# Editing a minibinder against Mediator subunit 11

The target is Mediator of RNA polymerase II transcription subunit 11 from Percomorphaceae, or possibly one domain of it: MANERLRALEEVEKEIAMTLQCAGNIVLELSKDKHNASLLDRQLVQFQSSVNRVESELSSQIRYLTQVGHTVIVLPFCSSFVRC

The starting design is a minibinder of 73 residues: SSKLLVELIEALTEFIEAKLDGDDEAAEEAAKKIAEIFEEQGGDDSEVEEKVEEYLEEGNPAAAVVYVLKQLV

Modelled complex:
């Protein structure tokens, strides 16, 4: 359980780094006079997938803490807690 | 901290959505937010701040965003 939590946290950090790299590539493409539409579409899909995975994993960590008996801030959607 | 990095992802999402919508005001605002998040994480770096301001004055918030992200990598 504790070792699985540590690995999950490490994977979230790696996913965040990949998400930032993908976002940078998208912004670079958007700054061009002519966009490669096929490349941009693939990058946007990849970026959205990475963001969804980060949000899902962070929501899972928060839900675990609430089930272990902590006083609970119930988050109706993931975007609220990422702003902390 | 991972909290600031997640905030950065959210601001980048806002920037990308604004650019796709052609909303130049929203894109500029998101670029400023990205720069502010970077400065909170990295402390004071006047060279980065000056370059970001230059890009924003040129009306090129995408260049400002790319520049900030390159400083993180």
């Amino acid at each position: 359980m504790a070792n699985e939590r540590l690995r999950a946290l490490e994977e979230v950090e790696k996913e965040i780094a990949m998400t930032l790299q993908c976002a940078g590539n998208i912004v670079l493409e958007l700054s061009k006079d002519k966009h490669n539409a096929s490349l941009l579409d693939r990058q946007l899909v990849q970026f959205q997938s990475s963001v969804n995975r980060v949000e899902s994993e962070l929501s899972s960590q928060i839900r675990y803490l609430t089930q272990v008996g902590h006083t609970v801030i119930v988050l109706p959607f993931c975007s609220s807690f990422v702003r902390c | 901290s991972s909290k600031l990095l997640v905030e950065l992802i959210e601001a980048l999402t806002e920037f990308i959505e604004a650019k796709l919508d052609g909303d130049d005001e929203a894109a500029e605002e998101a670029a400023k937010k990205i720069a502010e998040i970077f400065e909170e994480q990295g402390g004071d770096d006047s060279e980065v701040e000056e370059k970001v301001e230059e890009y924003l004055e040129e009306g090129n918030p995408a260049a400002a965003v790319v520049y900030v992200l390159k400083q993180l990598v």

The site is largely hydrophobic, formed by the target's helical residues from I16 to S31 and from L44 to L58, together with loop residues between V74 and C84. The binder meets it with helices 1 and 4. Every structure and outcome described here is computed, not measured. Each mutant is compared with the parent sequence, meaning the best design up to that point.

## 1. A62→R

What happens when A62, which rests against the target's S31 from helix 4, becomes arginine?

Predicted binding is reduced, and alanine stays. The model cannot place this mutant reliably, so its contacts are unknown. A long, charged side chain may be hard to fit here.

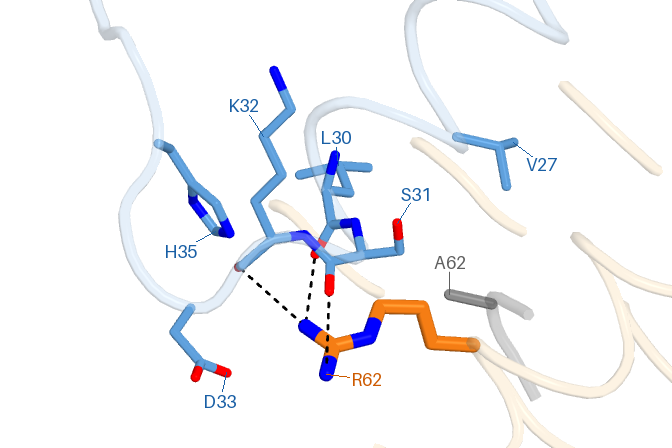
A62→R, with the old side chain in gray, the new one in orange, and target residues including V27, S31 and K32 in blue. Each close-up shows one of several predicted models, with close polar atoms joined by dashes; the text goes by what most predictions agree on, which may be fewer bonds.

## 2. K19→Q

The binder's K19, on helix 1, only grazes the target's L30. How does glutamine compare?

The modelled interaction gets stronger, and K19→Q joins the parent sequence. Q19 lies against the target's V27 and L30 and forms a hydrogen bond to the V27 backbone, while the binder's L20 also gains contact with L30. A neutral amide probably suits this spot because it can bond to the backbone without bringing a charge up against hydrophobic side chains.

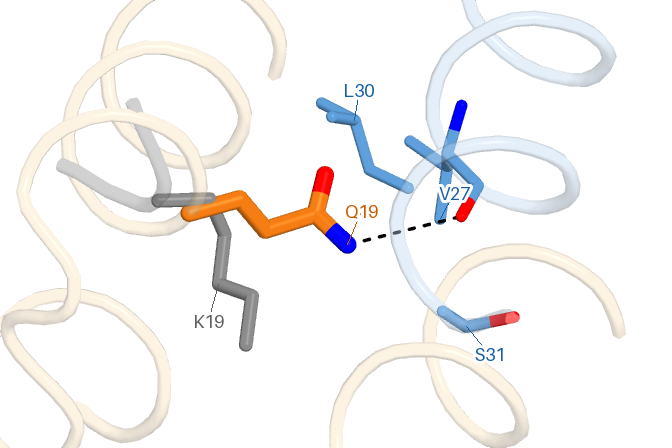
K19→Q beside the target's V27, L30 and S31.

## 3. Q19→L

Q19 now touches the target's V27 and L30 and bonds to the V27 backbone. What does leucine do in its place?

It comes out behind in the prediction, so glutamine is kept. L19 still meets the target's L30 but loses V27. Leucine's side chain cannot form a hydrogen bond, which suggests that the amide supplies something hydrophobic bulk does not.

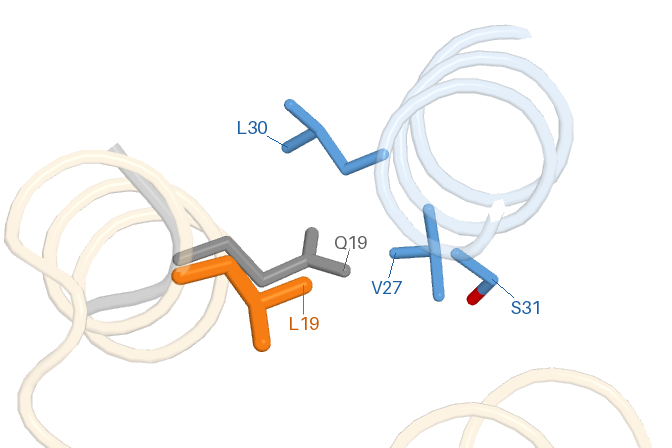
Q19→L with the target's V27, L30 and S31.

## 4. L12→K and L20→M

The binder's L12 sits against the target's A23, and its L20 against the target's L30. What if they become lysine and methionine?

The predicted effect is strongly negative, and both leucines remain. No dependable bound arrangement emerges. Burying a lysine's charge on a hydrophobic face is the likelier cause, since methionine resembles leucine, but neither edit is tested alone.

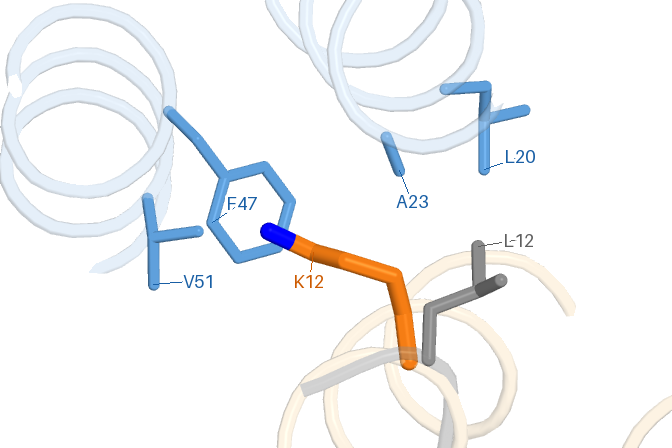
L12→K, overlaid on the earlier design's pose, with the target's L20, A23, F47 and V51.

## 5. Q19→R and V73→A

What follows when arginine replaces Q19, the hydrogen-bond partner of the target's V27, and alanine replaces the binder's last residue, V73, which has no steady contact?

Predicted binding is greatly reduced, and neither edit is kept. The model is unsure where this mutant sits. Arginine may be too long and charged for position 19, consistent with glutamine's advantage over lysine, though V73→A could contribute.

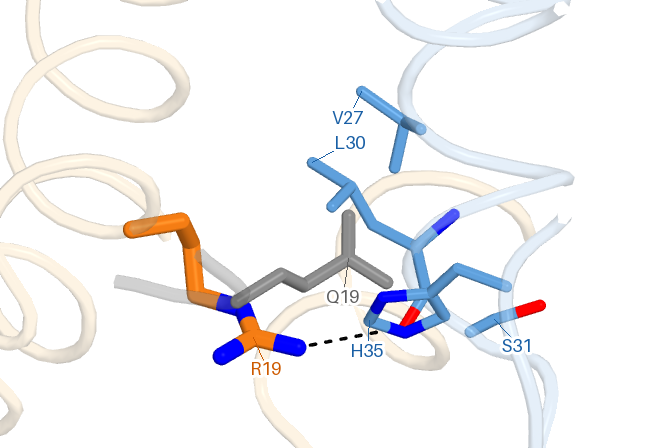
Q19→R near the target's V27, L30, S31 and H35.

## 6. Q19→V and A62→S

Q19 engages the target's V27 and L30, while A62 now just brushes its V27 and S31. How do valine and serine fare in their places?

The pair is expected to hurt and is dropped. S62 rests on the target's S31, but V19 reaches only L30, and the binder's L20 loses its own contact with that target residue. As with leucine at position 19, the missing hydrogen bond is a plausible cause, although serine's share is unknown.

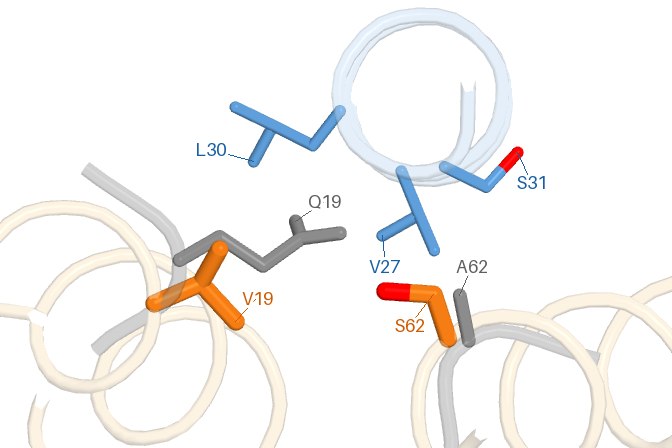
Q19→V and A62→S with the target's V27, L30 and S31.

## 7. L69→A

On helix 4, L69 leans on the target's L20. What is the effect of trimming it to alanine?

The modelled interaction gets much weaker, so leucine stays. There is no reliable complex to inspect, but this single edit suggests that leucine's bulk matters, either for covering the target or for holding the binder's helices together.

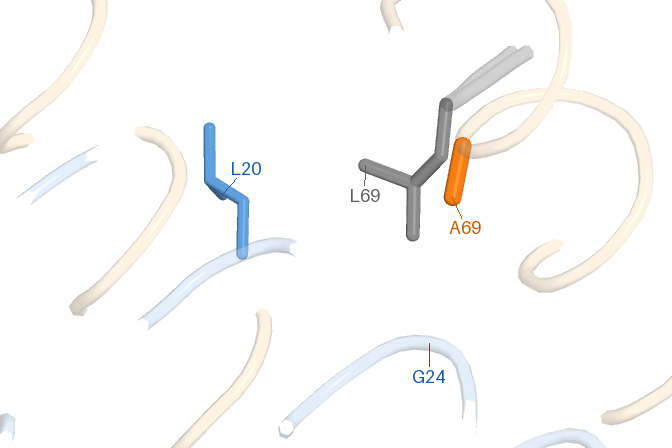
L69→A opposite the target's L20 and G24.

## 8. L8→Y and I9→L

In helix 1, L8 contacts the target's L20, and I9 the target's I16 and T19. What do tyrosine at 8 and leucine at 9 change?

This mutant comes out behind in the prediction and is set aside. L9 adds the target's L20 and V54, and the binder's E10 reaches the target's F77. However, Y8 hardly meets the target's L20, and Q19 loses both its packing and its hydrogen bond at the target's V27. The helix may shift enough for these losses to outweigh the gains.

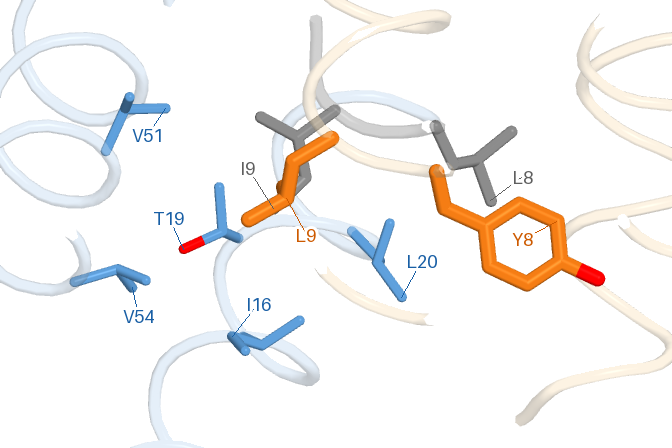
L8→Y and I9→L among the target's I16, T19, L20, V51 and V54.

## 9. E14→D and V73→Q

Neither E14 in helix 1 nor V73 at the binder's end touches the target consistently. What happens when they become aspartate and glutamine?

Predicted binding is improved, and both edits enter the parent sequence. Neither new residue makes a steady contact, so the contacts do not explain the gain, and it cannot be assigned to one edit.

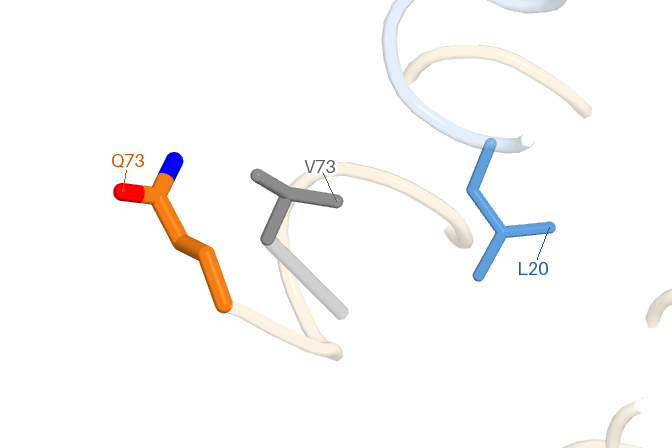
V73→Q shown with the target's L20.

## 10. V6→L and I16→F

The binder's V6 touches the target's L75, and its I16 nestles among the target's A23, I26, F47 and F81. What if both grow, to leucine and phenylalanine?

The predicted effect is sharply negative, and the parent sequence stands. The model finds no convincing placement. An aromatic ring may overfill the space around position 16, though crowding at position 6 is also possible.

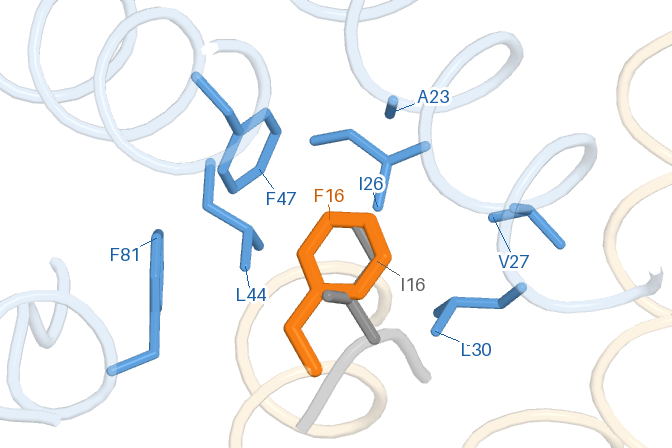
I16→F amid target residues including A23, I26, F47 and F81.

## 11. I16→G

How does the design respond when that same I16, in contact with the target's A23, I26, F47 and F81, becomes glycine?

It falls far behind in the prediction, and isoleucine is retained. The bound position becomes uncertain. Glycine removes the side chain and tends to destabilize helices, so it probably both leaves a hydrophobic gap and loosens helix 1.

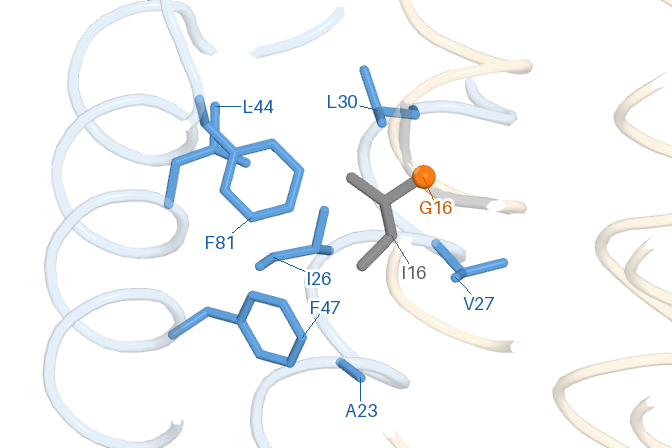
I16→G, overlaid on the earlier design's pose, with target residues including A23, I26, F47 and F81.

## 12. T13→V and E17→F

The binder's T13 and E17 both lie against F81 in the target's loop. What comes of making them valine and phenylalanine?

The modelled interaction gets far weaker, and both edits are discarded. V13 now meets the target's F47, and F17 its C84. The binder's L20 loses the target's L30 and F81, although I9 gains the target's L20 and A62 its S31. Losing the packing around the target's F81 seems to cost more than the new contacts return.

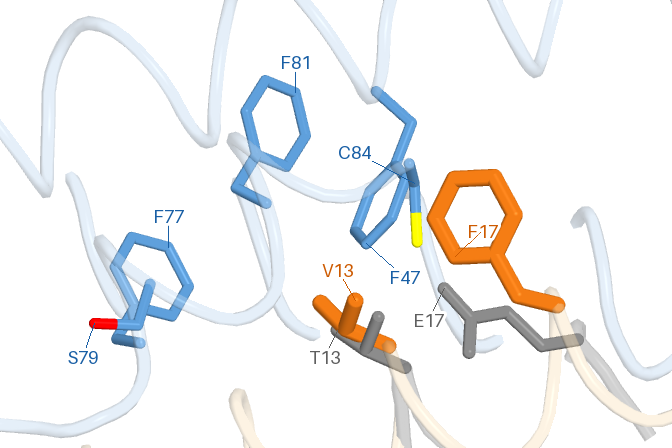
T13→V and E17→F with the target's F47, F77, S79, F81 and C84.

## 13. A62→V and L69→S

In the parent sequence, A62 skims the target's V27 and S31, and L69 lightly touches its L20 and G24. How do valine at 62 and serine at 69 perform?

They are expected to hurt considerably and are not carried forward. V62 settles on the target's S31, S69 only grazes its G24, and Q19 loses contact with its L30. Given the result of L69→A, shrinking position 69 is a likely cause, though valine may add to it.

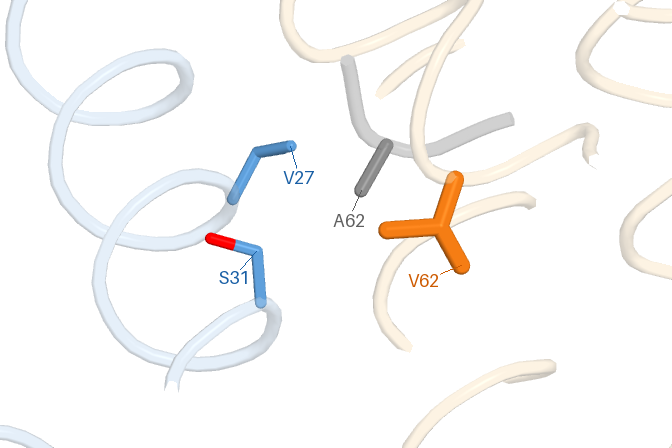
A62→V next to the target's V27 and S31.

## 14. E17→R and L20→F

E17 contacts the target's F81, while the binder's L20 contacts the target's L30, L44 and F81. What do arginine at 17 and phenylalanine at 20 bring?

Predicted binding is reduced, leaving the parent sequence as it is. R17 makes only glancing contact with the target's S80, and F20 keeps the target's L30 and L44 but trades F81 for C84. Both positions let go of F81, which may again account for the decline.

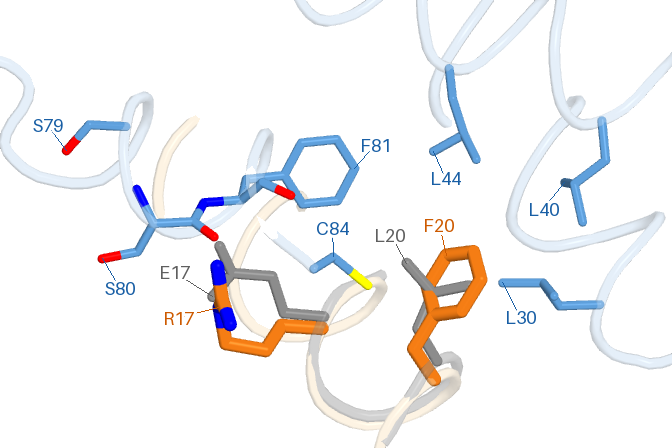
E17→R and L20→F with target residues including L30, L44, S80, F81 and C84.

## 15. I9→P and L69→Q

I9 rests on the target's I16 and T19, and L69 brushes its L20 and G24. What if they become proline and glutamine?

This mutant comes out far behind in the prediction and is dropped. Its contacts cannot be read with confidence. Proline lacks the backbone hydrogen that a helix uses for bonding and probably distorts helix 1, while glutamine puts a polar group where a leucine appears to be preferred.

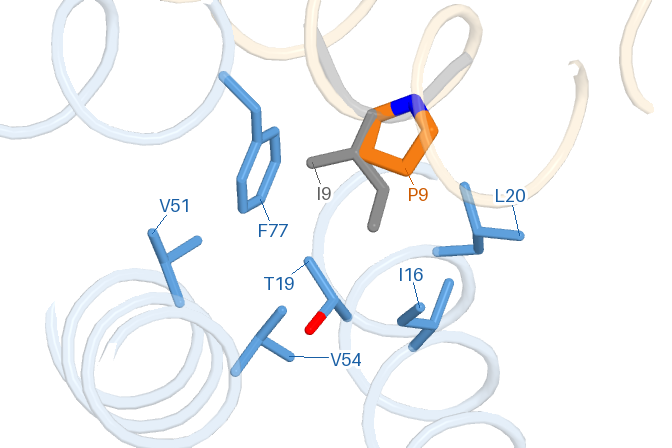
I9→P near target residues including I16, T19, V54 and F77.

## 16. I9→F and E17→Q

With I9 against the target's I16 and T19, and E17 against its F81, what is the result of phenylalanine at 9 and glutamine at 17?

The predicted effect is positive, and both edits pass into the parent sequence. F9 leaves the target's I16, keeps T19 and reaches V51, V54 and F77. Q17 stays on the target's F81 and adds a hydrogen bond to the backbone of its V82. Elsewhere, L69 gains the target's A23, while L8 and V65 lose the target's L20 and V27, respectively. The ring plausibly fills a hydrophobic space between helices and loop while the amide secures the loop, but their contributions cannot be separated.

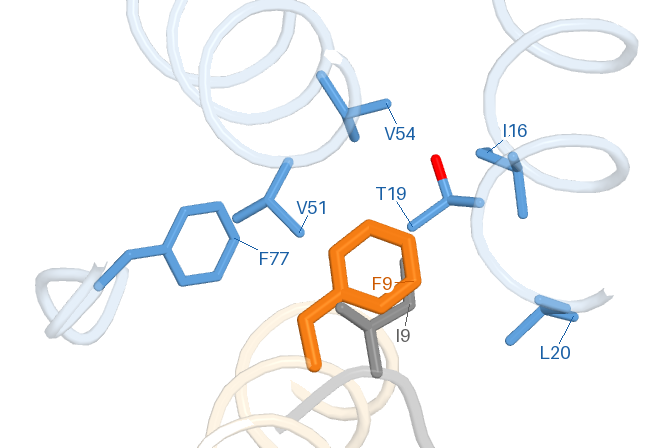
I9→F among target residues including T19, V51, V54 and F77.

## 17. L20→P and L69→F

The binder's L20 lies against the target's L30 and F81, and L69 against the target's A23. How do proline at 20 and phenylalanine at 69 compare?

Predicted binding is greatly reduced, so both leucines stay. The model settles on no trustworthy complex. Proline may disrupt the end of helix 1, and phenylalanine may be too bulky at 69; either could be responsible.

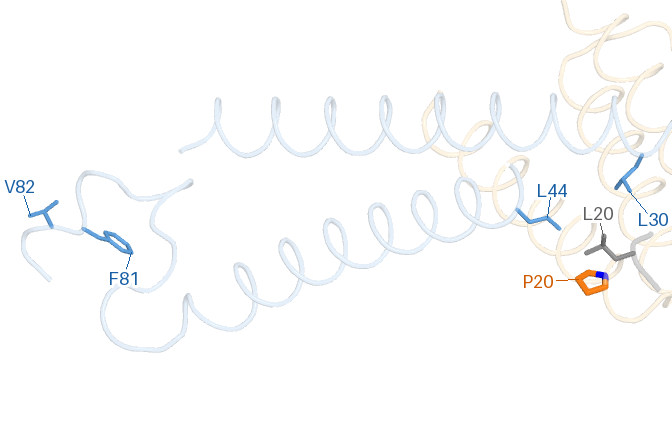
L20→P with the target's L30, L44, F81 and V82.

## Which design comes out best?

Mutant 16 is the overall best, carrying I9→F, E14→D, E17→Q, K19→Q and V73→Q. It comes out far ahead of the starting design in the prediction, and its interface is modelled with confidence.

Its sequence is: SSKLLVELFEALTDFIQAQLDGDDEAAEEAAKKIAEIFEEQGGDDSEVEEKVEEYLEEGNPAAAVVYVLKQLQ

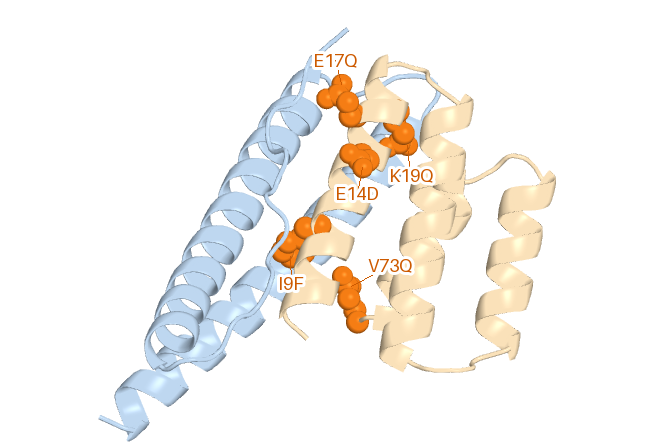
The final complex, with the target in pale blue, the binder in pale orange and the side chains that differ from the start as orange spheres.

## What does this target want from a binder?

The predictions favor a hydrophobic stripe along helix 1. In the best design, F9 reaches the target's V51, V54 and F77, L12 covers its A23, I16 fits among its I26, F47 and F81, and L20 spans its L30 and F81. Helix 4 adds support, with leucine preferred at 69 and no tested replacement improving on alanine at 62. The binder's S2, L5, F15 and V66 also make contact, but are never varied.

Beside that stripe, the predictions favor neutral amides that can bond to the target's backbone: Q19 to V27 and, on the evidence of a paired edit, Q17 to V82. They also favor keeping binder positions 13, 17 and 20 against the target's F81.

They disfavor stripping the side chain at binder position 16 or 69, replacing Q19, and placing arginine at 62. Paired edits also argue, less directly, against proline in helix 1, a charge at 12 and an aromatic ring at 16. Extra hydrophobic contact is not expected to help when it comes at the expense of the backbone hydrogen bond to the target's V27 or the packing around its F81.